# A minibinder against the C2 domain of mouse synaptotagmin-14

The binder covered a strand face of the mouse synaptotagmin-14 C2 domain and its neighbouring loops, a surface rich in lysine and arginine with some aromatic and aliphatic side chains. All structures and outcomes were computed, and none was measured experimentally.

Target: KYGTLDVTFDYDSERQKLLVTVTAVTDIPTYNRTGGNSWQVHLVLLPIKKQRAKTSIQRGPCPVFTETFKFNHVESEMIGNYAVRFRLYGVHRMKKEKIVGEKIFYLTKLNLQGKMSLPV

Starting binder, 89 residues: GLIAEATDDDGNKEAELYKESDDKIHVVLRVNGKEKSKSVDLDENVNIVLSSDDQYLDFDIELDDKYYYVTAFRDEKTGKLVISNFEED

Predicted complex (target, then binder):
Amino acid sequence: KYGTLDVTFDYDSERQKLLVTVTAVTDIPTYNRTGGNSWQVHLVLLPIKKQRAKTSIQRGPCPVFTETFKFNHVESEMIGNYAVRFRLYGVHRMKKEKIVGEKIFYLTKLNLQGKMSLPV
Amino acid sequence: GLIAEATDDDGNKEAELYKESDDKIHVVLRVNGKEKSKSVDLDENVNIVLSSDDQYLDFDIELDDKYYYVTAFRDEKTGKLVISNFEED
Repeated sequence: KYGTLDVTFDYDSERQKLLVTVTAVTDIPTYNRTGGNSWQVHLVLLPIKKQRAKTSIQRGPCPVFTETFKFNHVESEMIGNYAVRFRLYGVHRMKKEKIVGEKIFYLTKLNLQGKMSLPV
Repeated sequence: GLIAEATDDDGNKEAELYKESDDKIHVVLRVNGKEKSKSVDLDENVNIVLSSDDQYLDFDIELDDKYYYVTAFRDEKTGKLVISNFEED
């Protein structure tokens, strides 16, 4: 477990647009929260991987982003074929950083007007 | 002209950004000496950030149908951007 990602989804089926708000990451383990670590979240709309977004880099222990990203051409008839892949990155000036956690959220399970807490 | 360059600690990964015009950047990535590059138009779909305090470079780019994420921080002792994340997706 690397943390909990607080996100909000807002899907407009008529315009075929998905808004994803990345609010914060909580529950980052203590061994990752000290020493000045910073964090960033990457988003990819699957399966094509052409639409991508990433948050600003925010300091922990509980980084707050509150950033909204728009994904276009999310077809309502094909909604079950889409997923948003979230990756949590630990970013640190003095040592190499990598993907810390990942979650693929399939839109077949989407409450399209709601806040979600996603373990990563 | 060259606007930014970064390498990882062992020199196996390199990134270079060149300004071609007011709205176009040429990006070069090298992995173990193998180079890939392209020019991108600076518009709303380009995720290239060189921080205003000149402390980090953060970008992603599609090259040869692969996506690369690159993050680098300036090492204050040497003055060089050192790659902290270089990932092919």

The binder met this surface mainly through strands 6, 7 and 8 and its C-terminus. Each new design was made from the best so far, called the working design, and compared with it.

## 1. Threonine 71 to serine

Changing threonine 71 to serine in strand 7 was predicted to be advantageous, and gave the new working design. Threonine had only grazed target Val91, and serine made no lasting contact. Binder Asp60 gained a salt bridge to target Arg52 and binder Tyr69 settled against target Tyr89, although some hydrogen bonds were lost. Removing the methyl group may have let the sheet sit differently.

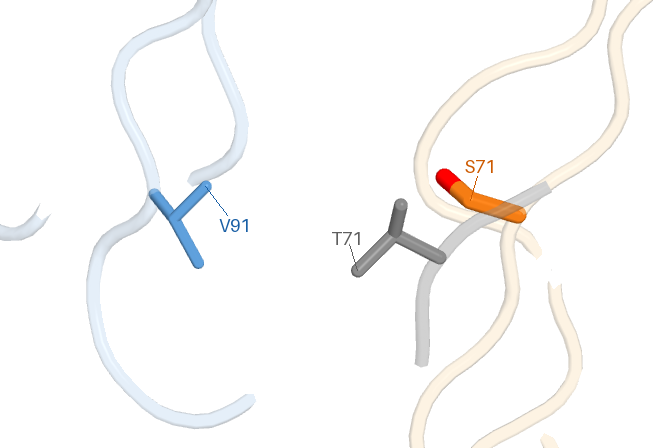
Threonine 71 to serine near target Val91, with the old side chain gray, the new one orange and target residues blue. Here and below, any dashes link polar atoms that lie close in one sampled model; some don't hold up in repeat predictions, and the text doesn't count them.

## 2. Aspartate 75 to leucine and aspartate 89 to leucine

Together, aspartate 75 to leucine in strand 7 and aspartate 89 to leucine at the C-terminus scored far below the working design. No reliable binding arrangement emerged. Asp75 had made no steady contact, whereas Asp89 had formed salt bridges with target Lys49, Arg52 and Arg85. Losing that charge was a plausible cause, but neither substitution was tested alone.

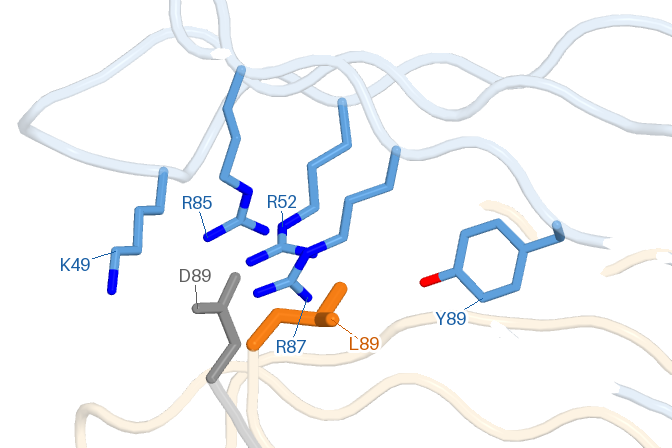
Aspartate 89 to leucine, laid onto the earlier pose, with target Lys49, Arg52, Arg85 and Arg87.

## 3. Phenylalanine 73 to tyrosine

Phenylalanine 73 to tyrosine, in strand 7, was predicted to be damaging and was dropped. The ring moved from target Val91 and Glu97 to Met94 and Lys95. Binder Ser84 gained a hydrogen bond to the target Lys95 backbone, but binder Tyr69 left target Tyr89. In this background, the new contacts apparently did not repay the lost packing.

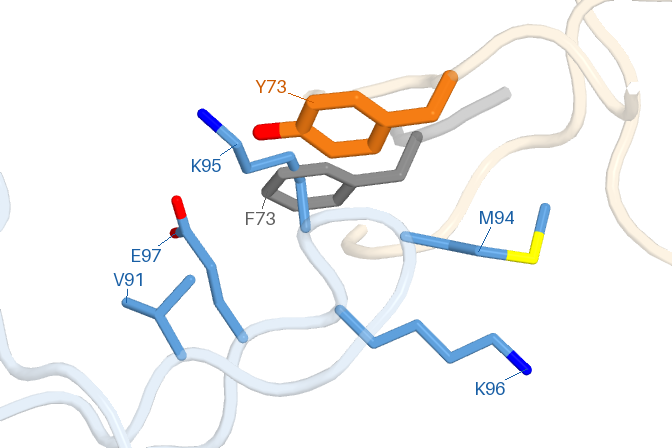
Phenylalanine 73 to tyrosine among target Val91, Met94, Lys95 and Glu97.

## 4. Serine 84 to glycine

The design with serine 84 to glycine, in strand 8, scored below the working design. Serine had brushed target Glu97, and glycine lay just as lightly against Lys96 and Glu97. Binder Asp9 gained a salt bridge to target Lys96, while binder Tyr69 lost its contact with target Tyr89. Glycine's flexibility may have loosened the strand.

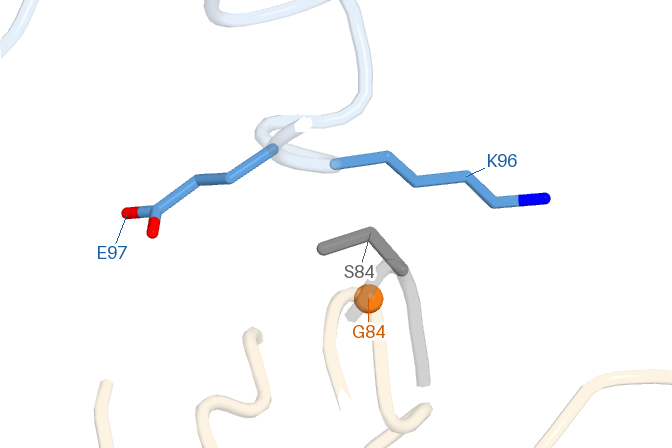
Serine 84 to glycine beside target Lys96 and Glu97.

## 5. Glutamate 87 to proline

Substituting glutamate 87 to proline in strand 8 was predicted to be severely damaging. Glutamate had paired with target Arg87, hydrogen-bonded to Tyr89 and rested against Tyr89 and Ile99. The variant could not be placed with confidence. Proline lacks both the charge and a backbone amide hydrogen, so it may have disrupted the strand as well as these contacts.

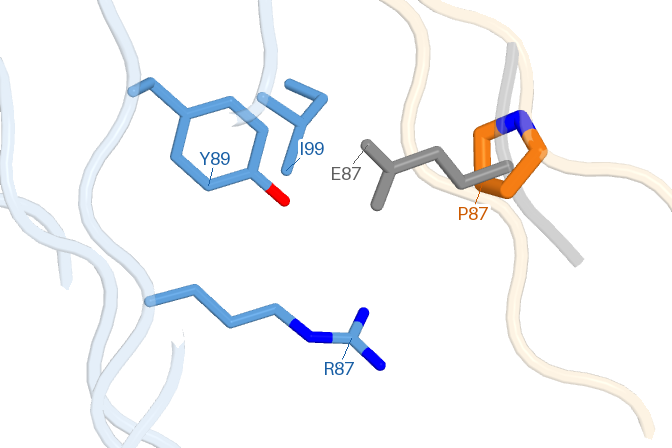
Glutamate 87 to proline, laid onto the earlier pose, with target Arg87, Tyr89 and Ile99.

## 6. Aspartate 60 to threonine and aspartate 89 to phenylalanine

Combining aspartate 60 to threonine in strand 6 with aspartate 89 to phenylalanine gave a design far below the working one, without a dependable pose. Asp60 had formed salt bridges with target Arg52 and Lys54, and Asp89 with Lys49, Arg52 and Arg85. Neutral replacements probably left this basic patch short of partners, though their separate effects were unknown.

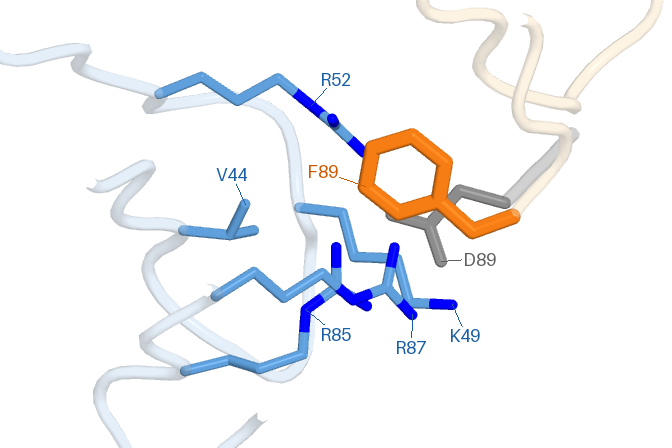
Aspartate 89 to phenylalanine, laid onto the earlier pose, with target Lys49, Arg52, Arg85 and Arg87.

## 7. Aspartate 58 to glutamine

Aspartate 58 to glutamine, in strand 6, scored above the working design and replaced it. Glutamine gave up the salt bridge to target Lys54 but still lay against that residue, and it hydrogen-bonded to target Gln40. Binder Phe73 and Val82 gained contacts with target Ile57 and Met94, respectively, while binder Glu87 lost its salt bridge. A longer, neutral amide seemed to suit this spot.

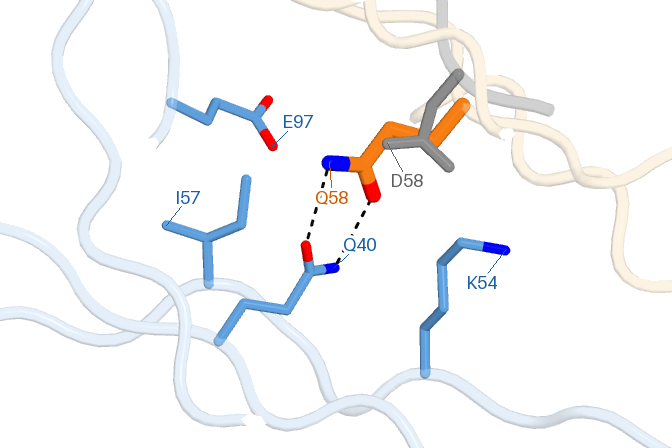
Aspartate 58 to glutamine near target Gln40 and Lys54.

## 8. Arginine 74 to lysine

Arginine 74 to lysine, in strand 7, was predicted to be tolerated, leaving the working design unchanged. A backbone hydrogen bond to target Arg93 gave way to a glancing contact with Met94, suggesting that the bond contributed little.

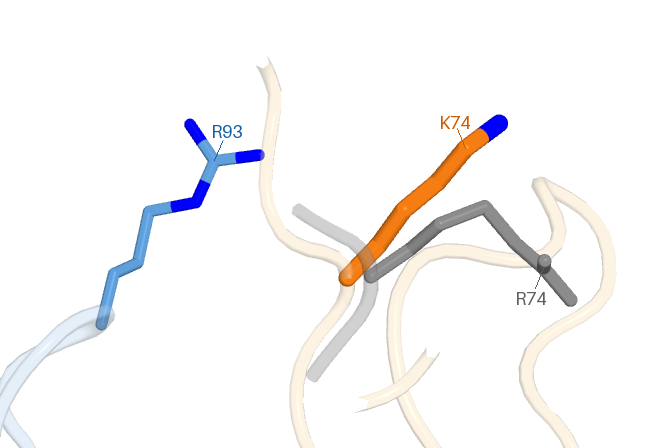
Arginine 74 to lysine near target Arg93.

## 9. Glutamine 58 to histidine

With glutamine 58 to histidine, the design scored far below the working one. Glutamine had bonded to target Gln40 and leaned on Lys54, whereas the variant found no convincing pose. A rigid ring may have fitted poorly where aspartate and glutamine had both been accommodated.

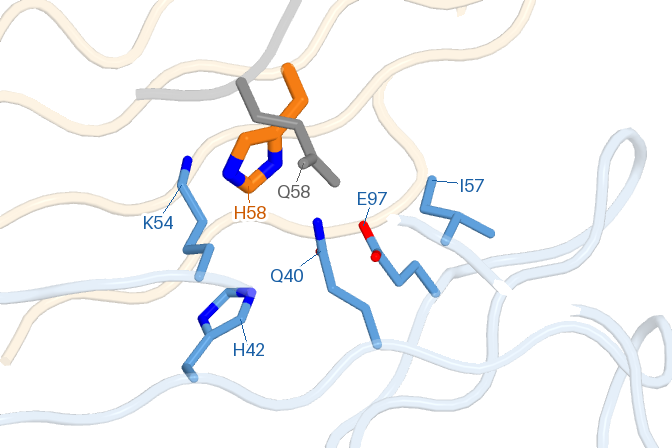
Glutamine 58 to histidine, with target Gln40, His42 and Lys54.

## 10. Glutamate 44 to lysine and phenylalanine 73 to leucine

The pair glutamate 44 to lysine, in a loop, and phenylalanine 73 to leucine scored level with the working design and was not kept. Position 44 lost its hydrogen bond to target Asn72, and position 73 traded target Ile57 and Val91 for Arg93. Binder Glu87 regained its salt bridge to target Arg87, so gains and losses may have balanced.

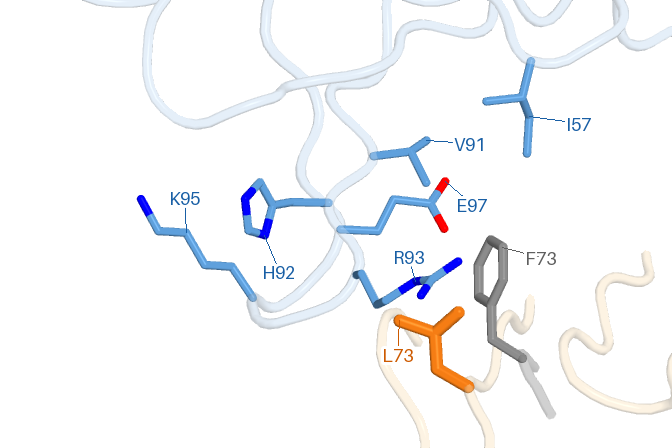
Phenylalanine 73 to leucine near target Ile57, Val91 and Arg93.

## 11. Tyrosine 56 to histidine and arginine 74 to valine

Tyrosine 56 to histidine in strand 6, made with arginine 74 to valine, was predicted to be tolerated but was not carried forward. Position 56 exchanged packing against target Ile57 for a hydrogen bond to Glu97. Valine kept the bond to target Arg93, which came from the backbone and so needed no particular side chain.

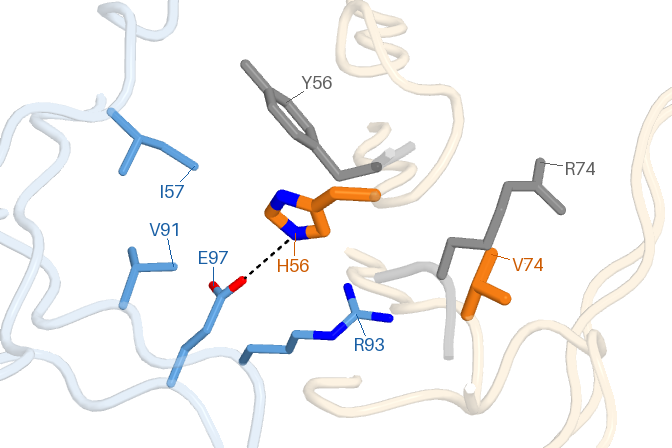
Tyrosine 56 to histidine and arginine 74 to valine, with target Ile57, Arg93 and Glu97.

## 12. Tyrosine 67 to phenylalanine and phenylalanine 73 to tyrosine

In strand 7, tyrosine 67 to phenylalanine plus phenylalanine 73 to tyrosine was predicted to be advantageous, and this became the working design. Phe67 kept the old ring's contacts with target Lys49, Lys50 and Arg52. Tyr73 left target Ile57, held Val91, reached Met94 and Lys95, and hydrogen-bonded to Glu97. Binder Glu62 also paired with target Lys50.

Tyr73 had been damaging in design 3, which had neither Gln58 nor Phe67. Its effect may depend on these neighbours, and the gain could not be assigned to either substitution.

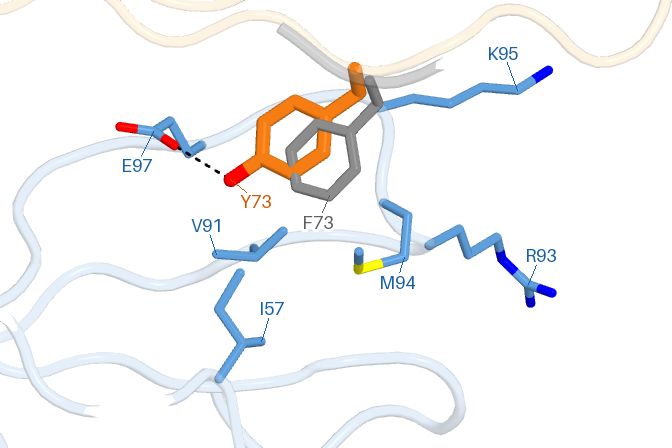
Phenylalanine 73 to tyrosine among target Val91, Met94, Lys95 and Glu97.

## 13. Valine 46 to glycine

Valine 46 to glycine, in a loop, scored far below the working design. Neither residue contacted the target steadily, yet the binder shifted, and its Tyr73 lost target Val91 and Glu97. Local contacts did not explain this; valine may have supported the binder's own fold.

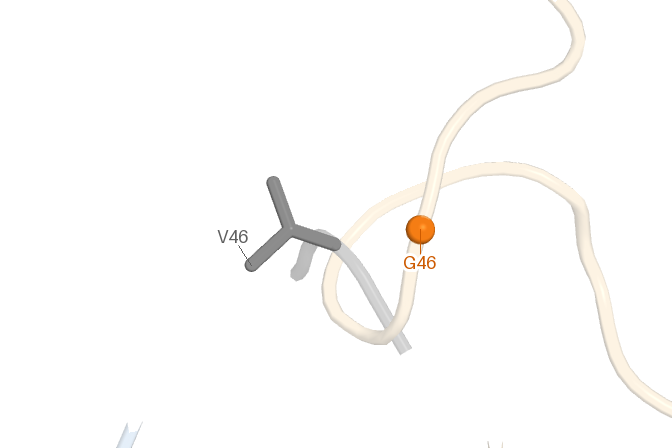
Valine 46 to glycine, with the old binder laid onto the new pose and no target residue close enough to draw.

## 14. Aspartate 60 to glutamate and glutamate 62 to lysine

Aspartate 60 to glutamate with glutamate 62 to lysine, both in strand 6, was predicted to be severely damaging, and the pose became uncertain. Asp60 had paired with target Arg52 and Lys54, and Glu62 with Lys50. Charge reversal at 62 could have repelled this patch, but the longer acid at 60 may also have contributed.

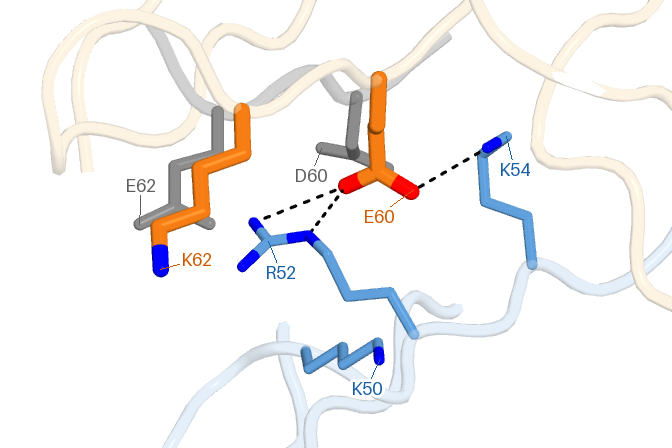
Aspartate 60 to glutamate and glutamate 62 to lysine, with target Lys50, Arg52 and Lys54.

## 15. Tyrosine 69 to phenylalanine

Changing tyrosine 69 to phenylalanine in strand 7 put the design below the working one. The ring still met target His42, Lys54 and Tyr89 but lost its packing and hydrogen bond with Glu97, suggesting that the hydroxyl mattered.

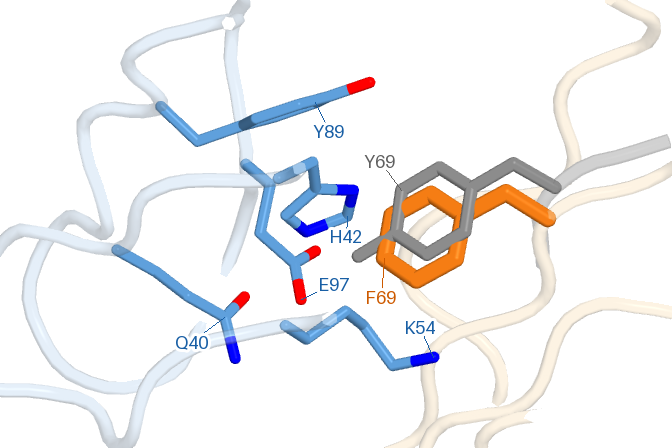
Tyrosine 69 to phenylalanine among target His42, Lys54, Tyr89 and Glu97.

## 16. Tyrosine 69 to tryptophan

Tyrosine 69 to tryptophan was predicted to be severely damaging. Tryptophan touched the same target residues but hydrogen-bonded to His42 instead of Glu97, and binder Tyr56 and Tyr73 both lost target Met94. The larger ring may have displaced its neighbours.

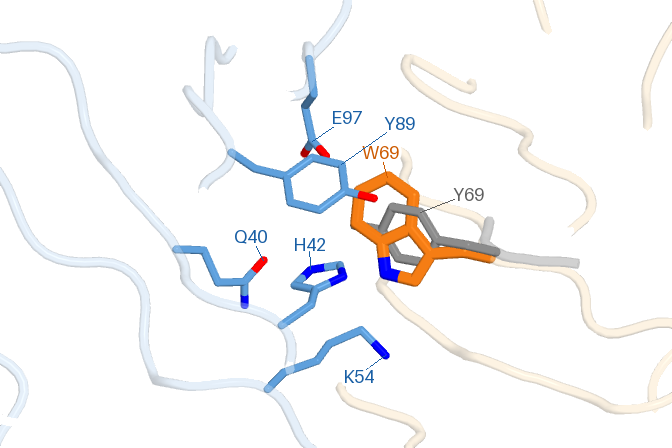
Tyrosine 69 to tryptophan among target His42, Lys54, Tyr89 and Glu97.

## The resulting binder

Design 12 was the best overall, carrying Gln58, Phe67, Ser71 and Tyr73. It scored far above the start, with a confidently predicted interface.

Final sequence: GLIAEATDDDGNKEAELYKESDDKIHVVLRVNGKEKSKSVDLDENVNIVLSSDDQYLQFDIELDDKFYYVSAYRDEKTGKLVISNFEED

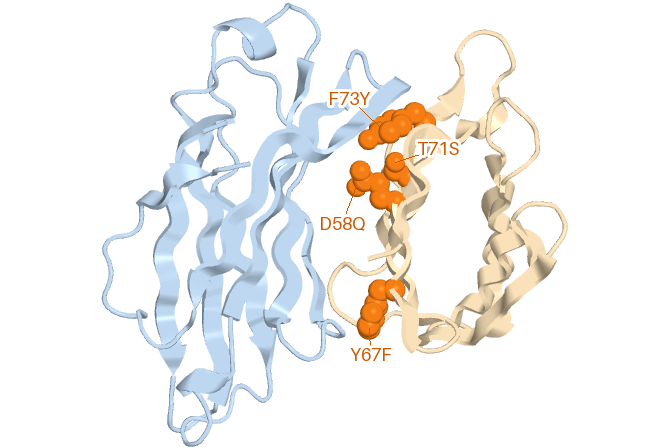
The final complex, with the target pale blue, the binder pale orange and side chains that differ from the start as orange spheres.

## What this target wants

The predictions favored acids at binder positions 60, 62, 87 and 89, facing the target's basic patch of Lys49, Lys50, Arg52, Lys54, Arg85 and Arg87. The evidence for 60, 62 and 89 came from paired substitutions, and that for 87 from proline alone. Position 58 did best with glutamine reaching target Gln40.

Aromatic rings supplied the packing. Binder Tyr69 lay against target His42 and Tyr89, binder Phe67 against the basic side chains, and binder Tyr73, in the final background, against target Val91 and Met94. Target Glu97 drew hydrogen bonds from binder Tyr69, Ser71, Tyr73, Ser84 and Asn85, favoring polar donors around it. Positions 44, 56 and 74 appeared more permissive.

The predictions argued against removing or reversing the charges facing the basic patch, against histidine at 58, and against phenylalanine or tryptophan at 69. They also disfavored proline at 87 and glycine at 46 or 84, where the binder's own structure may have been at stake.